# Sizing up substitutions in a nanobody against an Hpt domain

The starting design is a 118-residue nanobody that sits against the helices of an Hpt domain-containing protein from Erythrobacteraceae. Every structure and binding outcome here comes from a prediction model, with nothing measured at the bench.

Target: MRMLPRSLDTALATAVGPDPALHRELRDALLESVERQVDLLRQARGDAHWYTVSARIRGLAVSFMDEDLTTVADAALLSAPGEPVVIDELTRWIEQTREEPIPG

Starting nanobody: QVQLQESGGGLVQAGGSLRLSCAASGTTFSADSYGWYRQAPGKERELVAGILLKGKTLYADSVKSRFTISRDNAKNTVYLQMNSLKPEDTAVYYCAAIEYTPTITRYWGQGTQVTVSS

Numbering runs sequentially along each chain, not by an antibody scheme. The nanobody's framework residues Tyr37 and Leu47 rest on target Leu78, CDR2 lies over target Thr71 and Ala75, and CDR3 stretches from target Asp74 to Tyr51 and Asp47. Each step alters the template, meaning the best nanobody so far, and is compared with it.

## 1. What comes of Tyr34 to Arg, Lys56 to Tyr and Ile98 to Trp?

In CDR1, Tyr34 grazes target Leu78. Lys56 in CDR2 leans on target Thr71, and Ile98 in CDR3 rests against target Leu77 and Leu78. The variant is far less likely to bind, by the model, which cannot place it confidently. Trp may crowd the leucines, though any of the three could be responsible. The template stays.

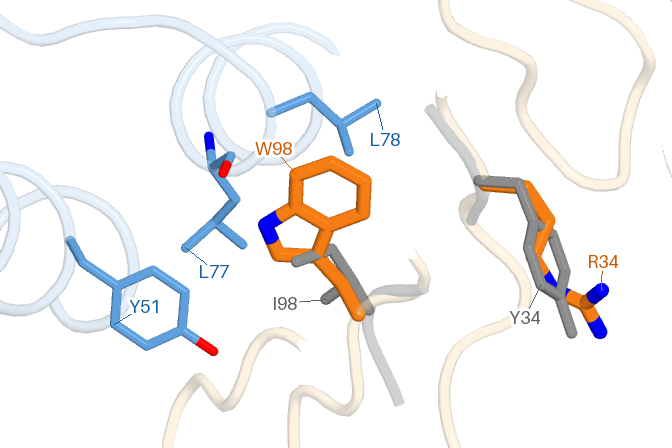
Ile98 to Trp and Tyr34 to Arg, overlaid on the earlier pose by target Tyr51, Leu77 and Leu78, with old side chains gray, new ones orange and target residues blue. These views use one predicted model apiece and draw its polar contacts as dashes; the discussion ignores those that don't recur across predictions.

## 2. How does Lys54 to Asn fare?

Lys54 in CDR2 forms a salt bridge with target Glu67. The substitution gives a better predicted binder, which becomes the template. Asn54 hydrogen-bonds to target Thr71 instead, and its short side chain may cost less to hold still than a flexible lysine.

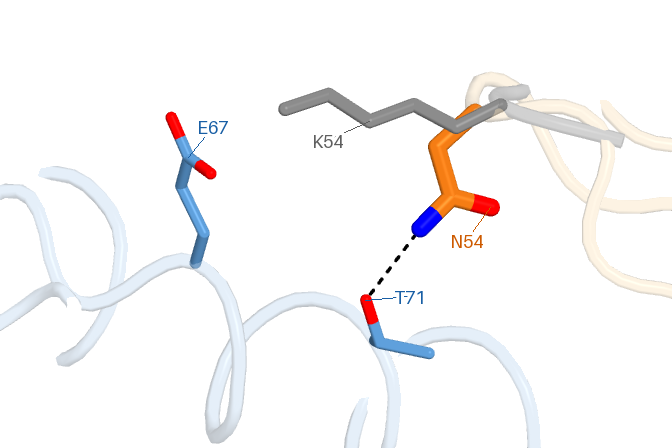
Lys54 to Asn, with target Glu67 and Thr71.

## 3. What about Leu58 to Gly, Ile98 to Phe and Tyr100 to Ala?

Leu58 in CDR2 covers target Ala75, and Ile98 meets the two target leucines. Tyr100 in CDR3 lies against target Arg58 and Asp74, hydrogen-bonding to the latter. This is a much poorer predicted binder and is dropped. No reliable pose emerges, plausibly because two contact side chains are stripped away while a third changes shape.

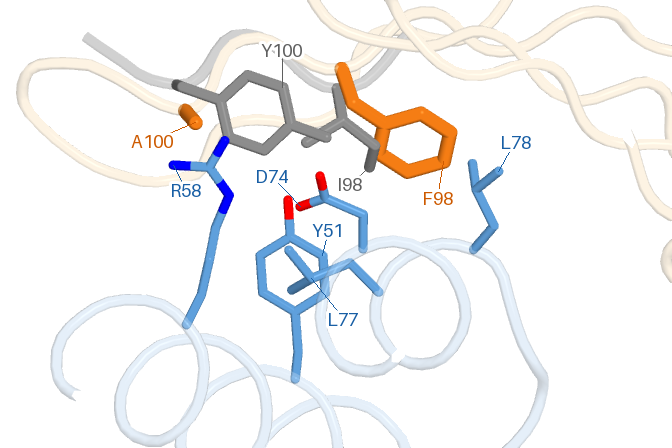
Ile98 to Phe and Tyr100 to Ala, overlaid on the earlier pose by target Arg58, Asp74, Leu77 and Leu78.

## 4. What do Leu53 to Val and Thr105 to Ser do?

In the template, Leu53 in CDR2 only brushes target Arg58, as Thr105 in CDR3 does target Tyr51. By the model, the pair is more likely to bind, and both are carried forward. Val53 has no lasting target contact, while the Ser105 backbone hydrogen-bonds to Tyr51. Smaller side chains may help the loops settle, but this step cannot divide the credit.

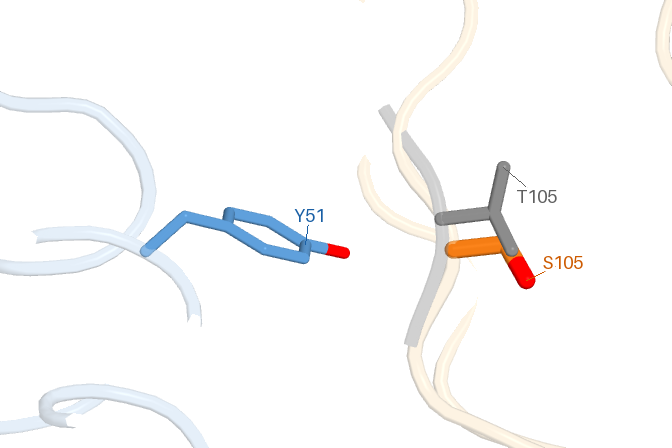
Thr105 to Ser, with target Tyr51.

## 5. Does Ile104 to Val matter?

Ile104 in CDR3 touches target Ala55, Arg58 and Leu77, and its backbone hydrogen-bonds to target Tyr51. Predicted binding is about the same, so the template keeps Ile. Val retains everything but the Arg58 contact, suggesting that the extra carbon adds little.

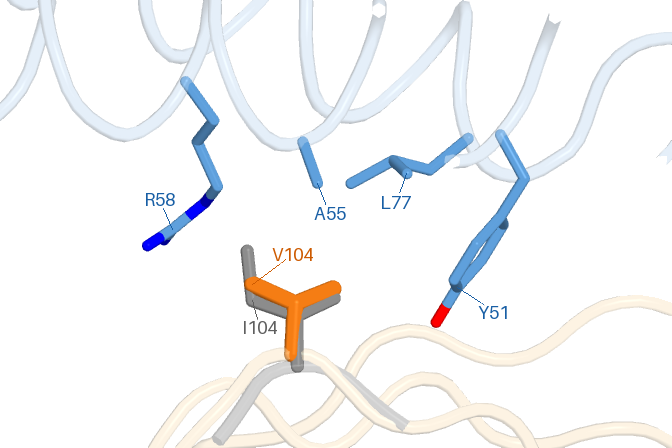
Ile104 to Val, with target Tyr51, Ala55, Arg58 and Leu77.

## 6. Where do Ser33 to Arg, Tyr34 to Phe and Ile98 to Tyr lead?

Ser33 and Tyr34 in CDR1 skim target Leu78, while Ile98 presses on it and Leu77. The variant is about as likely to bind, by the model, and is not adopted.

It sits differently, however. Arg33 forms a salt bridge with target Glu83 and hydrogen-bonds to target Ser79 and the Ala75 backbone. Tyr98 lies on target Asp74, Ala75 and Leu78, and Phe34 remains marginal. The new contacts appear only to offset what the move gives up.

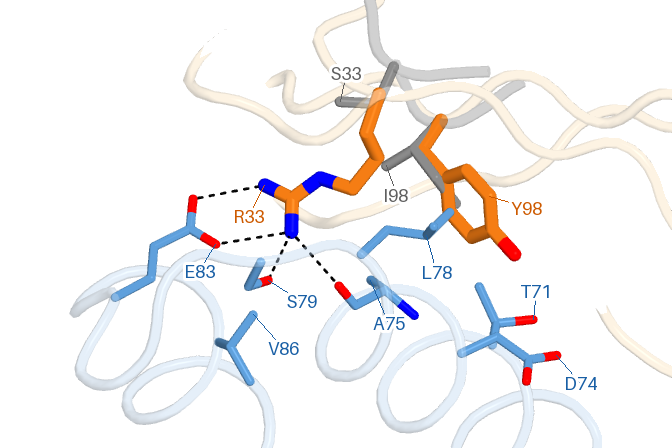
Ile98 to Tyr and Ser33 to Arg, with the old binder overlaid on the new pose, by target Asp74, Ala75, Leu78, Ser79 and Glu83.

## 7. What happens with Arg106 to Trp?

Arg106 in CDR3 makes a salt bridge with target Asp47, lies against target Tyr51 and hydrogen-bonds to it through the backbone. Trp yields a far poorer predicted binder, leaving the template as it is. The pose changes, putting Trp106 on target Thr71, Asp74, Ala75 and Leu78. An uncharged ring cannot replace the salt bridge, which probably helps anchor the loop.

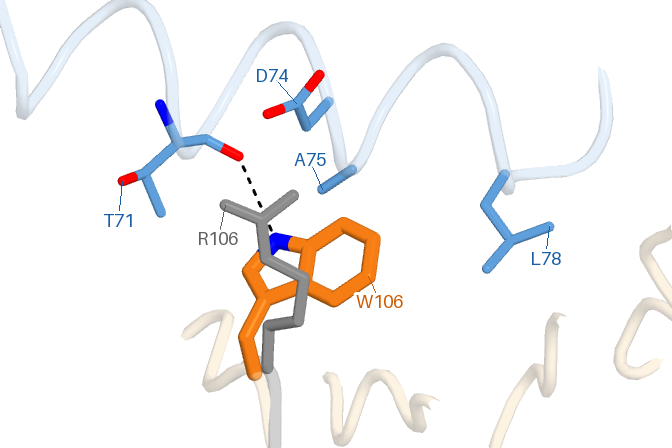
Arg106 to Trp, with the old binder overlaid on the new pose, by target Thr71, Asp74, Ala75 and Leu78.

## 8. How do Gly50 to Thr, Leu58 to Tyr and Ser105 to Lys fare?

Gly50 in CDR2 sits at the edge of target Leu78, Leu58 covers target Ala75, and the Ser105 backbone bonds to target Tyr51. The model finds this variant much less likely to bind, and it is set aside. In an altered pose, Tyr58 lands on Tyr51, Thr50 grazes the target leucines and Lys105 has no steady partner. All three are larger, so the original fit may lack room for one or more.

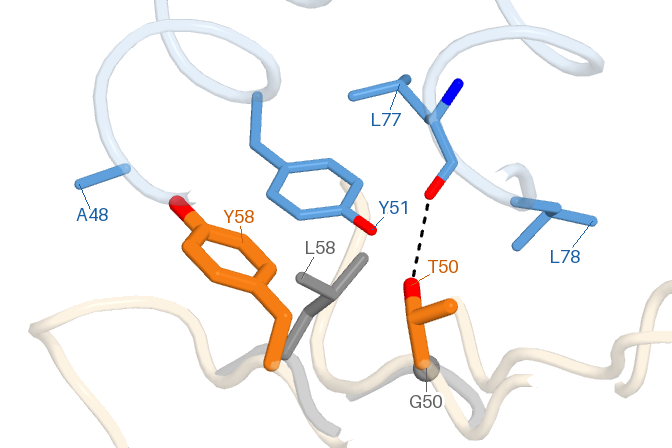
Leu58 to Tyr and Gly50 to Thr, with the old binder overlaid on the new pose, by target Tyr51, Leu77 and Leu78.

## 9. What does Ser105 to Thr change?

Ser105 holds target Tyr51 through its backbone. Restoring Thr leaves predicted binding essentially level, and Ser stays. The hydrogen bond survives, so either small side chain seems to serve. That hints that Val53 mattered more in step 4.

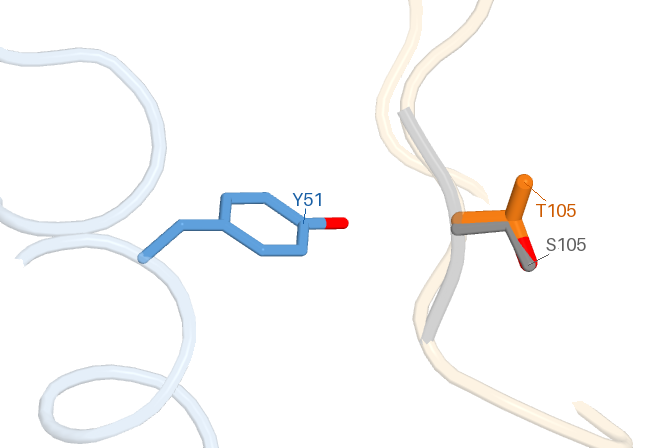
Ser105 to Thr, with target Tyr51.

## 10. What comes of Ala31 to Leu and Ile104 to Val?

Ala31 in CDR1 makes no regular target contact, while Ile104 meets target Tyr51, Ala55, Arg58 and Leu77. The result is a far poorer predicted binder and is discarded. It has no dependable pose. Since Val104 alone was neutral, suspicion falls on Leu31, perhaps through a change in loop shape that contacts do not reveal.

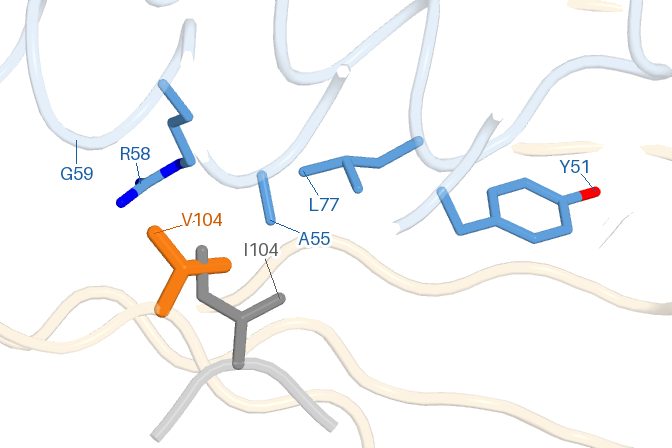
Ile104 to Val, with target Tyr51, Ala55, Arg58 and Leu77.

## 11. What about Asn54 to Met and Arg106 to Tyr?

Asn54 hydrogen-bonds to target Thr71, and Arg106 engages target Asp47 and Tyr51. This pair is less likely to bind, by the model, so the template stands. Met54 rests on target Glu67, Tyr106 bonds to the target Leu77 backbone, and the nanobody's Leu52 gains target Leu78. Those contacts apparently cannot repay the loss of the Thr71 bond, the salt bridge and all three backbone bonds from residues 104 to 106 to Tyr51.

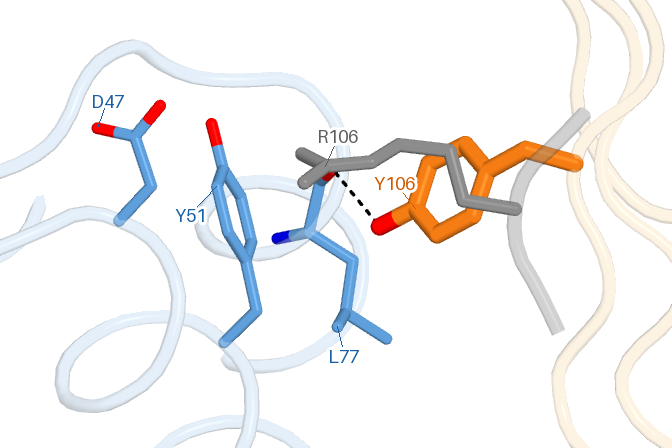
Arg106 to Tyr, with target Asp47, Tyr51 and Leu77.

## 12. What do Ser33 to His, Lys56 to His and Tyr100 to Ala do?

Ser33 skims target Leu78, Lys56 now forms a salt bridge with target Glu89, and Tyr100 spans target Arg58 and Asp74. The model makes this a much poorer binder, and it goes no further. His33 picks up a hydrogen bond to Asp74 and His56 touches target Thr71, but Ala100 hardly reaches Arg58. The nanobody's Ser105 and Arg106 also lose their Tyr51 bond and Asp47 salt bridge, respectively. Tyr100 may brace CDR3, though it is not tested alone.

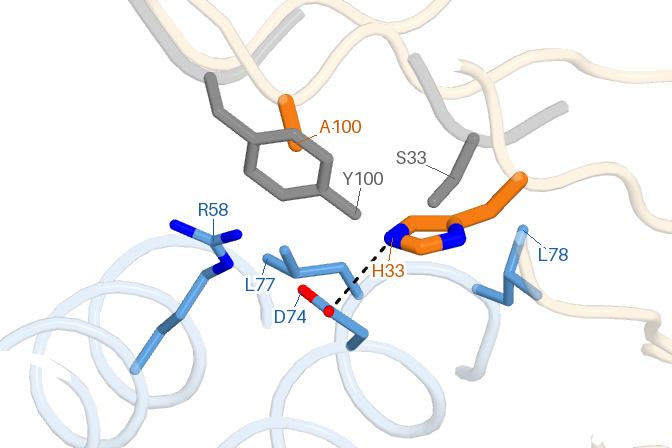
Tyr100 to Ala and Ser33 to His, with target Arg58, Asp74 and Leu78.

## 13. Where do Asp32 to Asn, Thr57 to Leu and Ile104 to Val lead?

Neither Asp32 in CDR1 nor Thr57 in CDR2 consistently touches the target, while Ile104 meets target Tyr51, Ala55, Arg58 and Leu77. The trio is more likely to bind, by the model, and becomes the template. Asn32 and Leu57 still have no steady partners, and Val104 gives up Arg58. The contacts do not explain the gain, although step 5 points toward position 32, 57 or both.

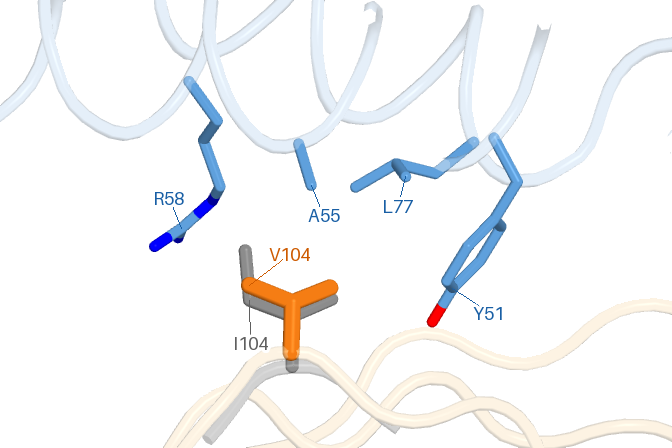
Ile104 to Val, with target Tyr51, Ala55, Arg58 and Leu77.

## 14. Does Val104 to Ile matter?

Val104 touches target Ala55 and Leu77, with a backbone bond to target Tyr51. Ile is neither a clearly better nor a clearly poorer predicted binder, so Val remains. Ile regains target Arg58 and leans on Tyr51 without the hydrogen bond. The two branched side chains again look interchangeable.

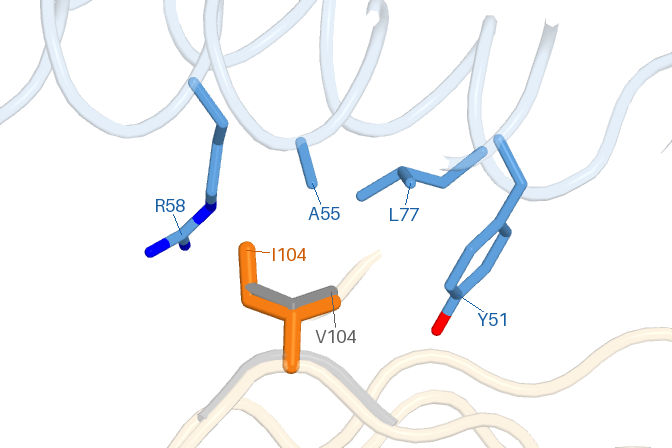
Val104 to Ile, with target Tyr51, Ala55, Arg58 and Leu77.

## 15. How do Asn54 to Asp, Ile98 to Val and Arg106 to Lys fare?

Asn54 bonds to target Thr71, Ile98 rests on target Leu77 and Leu78, and Arg106 engages target Asp47 and Tyr51. The combination is a poorer predicted binder and is not kept. Asp54 preserves its hydrogen bond, but Val98 scarcely reaches the leucines. Lys106 still touches Tyr51, yet bonds to the Leu77 backbone instead of pairing with Asp47. Thinner packing and the missing salt bridge are both plausible causes.

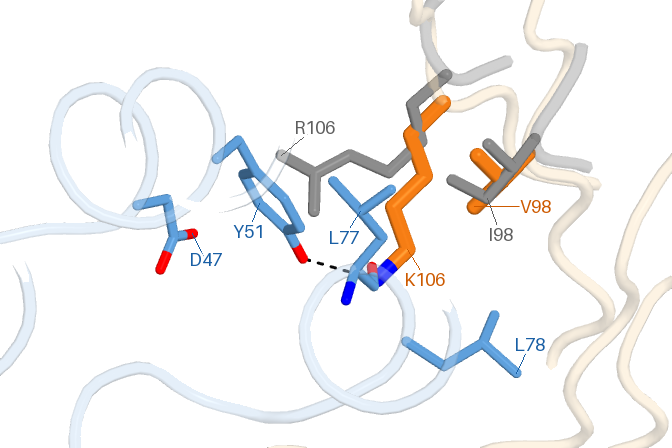
Arg106 to Lys and Ile98 to Val, with target Asp47, Tyr51, Leu77 and Leu78.

## 16. What happens with Ser33 to Asp, Glu99 to Asp and Val104 to Ile?

Ser33 and CDR3's Glu99 have no steady target contacts in this template, while Val104 meets target Tyr51, Ala55 and Leu77. By the model, the variant is far less likely to bind, and the template holds. No convincing pose forms. Ile104 alone was neutral, which implicates one or both aspartates, for reasons the contacts leave open.

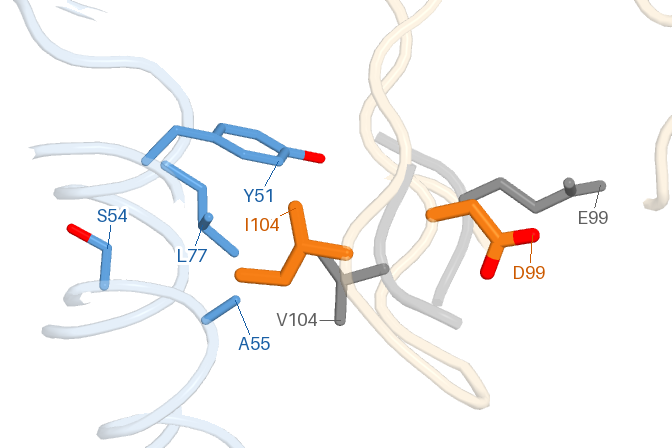
Val104 to Ile and Glu99 to Asp, overlaid on the earlier pose by target Tyr51, Ala55 and Leu77.

## What does this target want?

The best design comes from step 13 and is a far better predicted binder than the start, with a confidently modelled interface. It carries Asp32 to Asn, Leu53 to Val, Lys54 to Asn, Thr57 to Leu, Ile104 to Val and Thr105 to Ser.

Final nanobody: QVQLQESGGGLVQAGGSLRLSCAASGTTFSANSYGWYRQAPGKERELVAGILVNGKLLYADSVKSRFTISRDNAKNTVYLQMNSLKPEDTAVYYCAAIEYTPTVSRYWGQGTQVTVSS

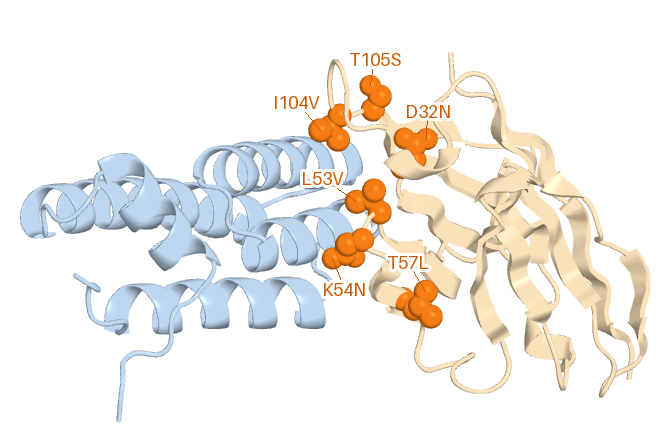
The final complex, with the target pale blue, the nanobody pale orange and side chains that differ from the start as orange spheres.

The predictions favor hydrophobic cover for target Ala75, Leu77 and Leu78, supplied by the nanobody's Tyr37, Leu47, Leu52, Leu58 and Ile98. They favor a short polar residue at 54 for target Thr71, and Tyr100 across target Arg58 and Asp74. Around target Tyr51, they favor backbone hydrogen bonds from CDR3, with Val or Ile at 104, Ser or Thr at 105, and Arg at 106 reaching target Asp47.

The substitutions to avoid, by the model, are those that remove Arg106 and, less certainly because they come only in combinations, those that shrink Tyr100 or replace Leu58 or Ile98. Residues with no steady target contact also deserve care, since changes there accompany both gains and steep losses in predicted binding.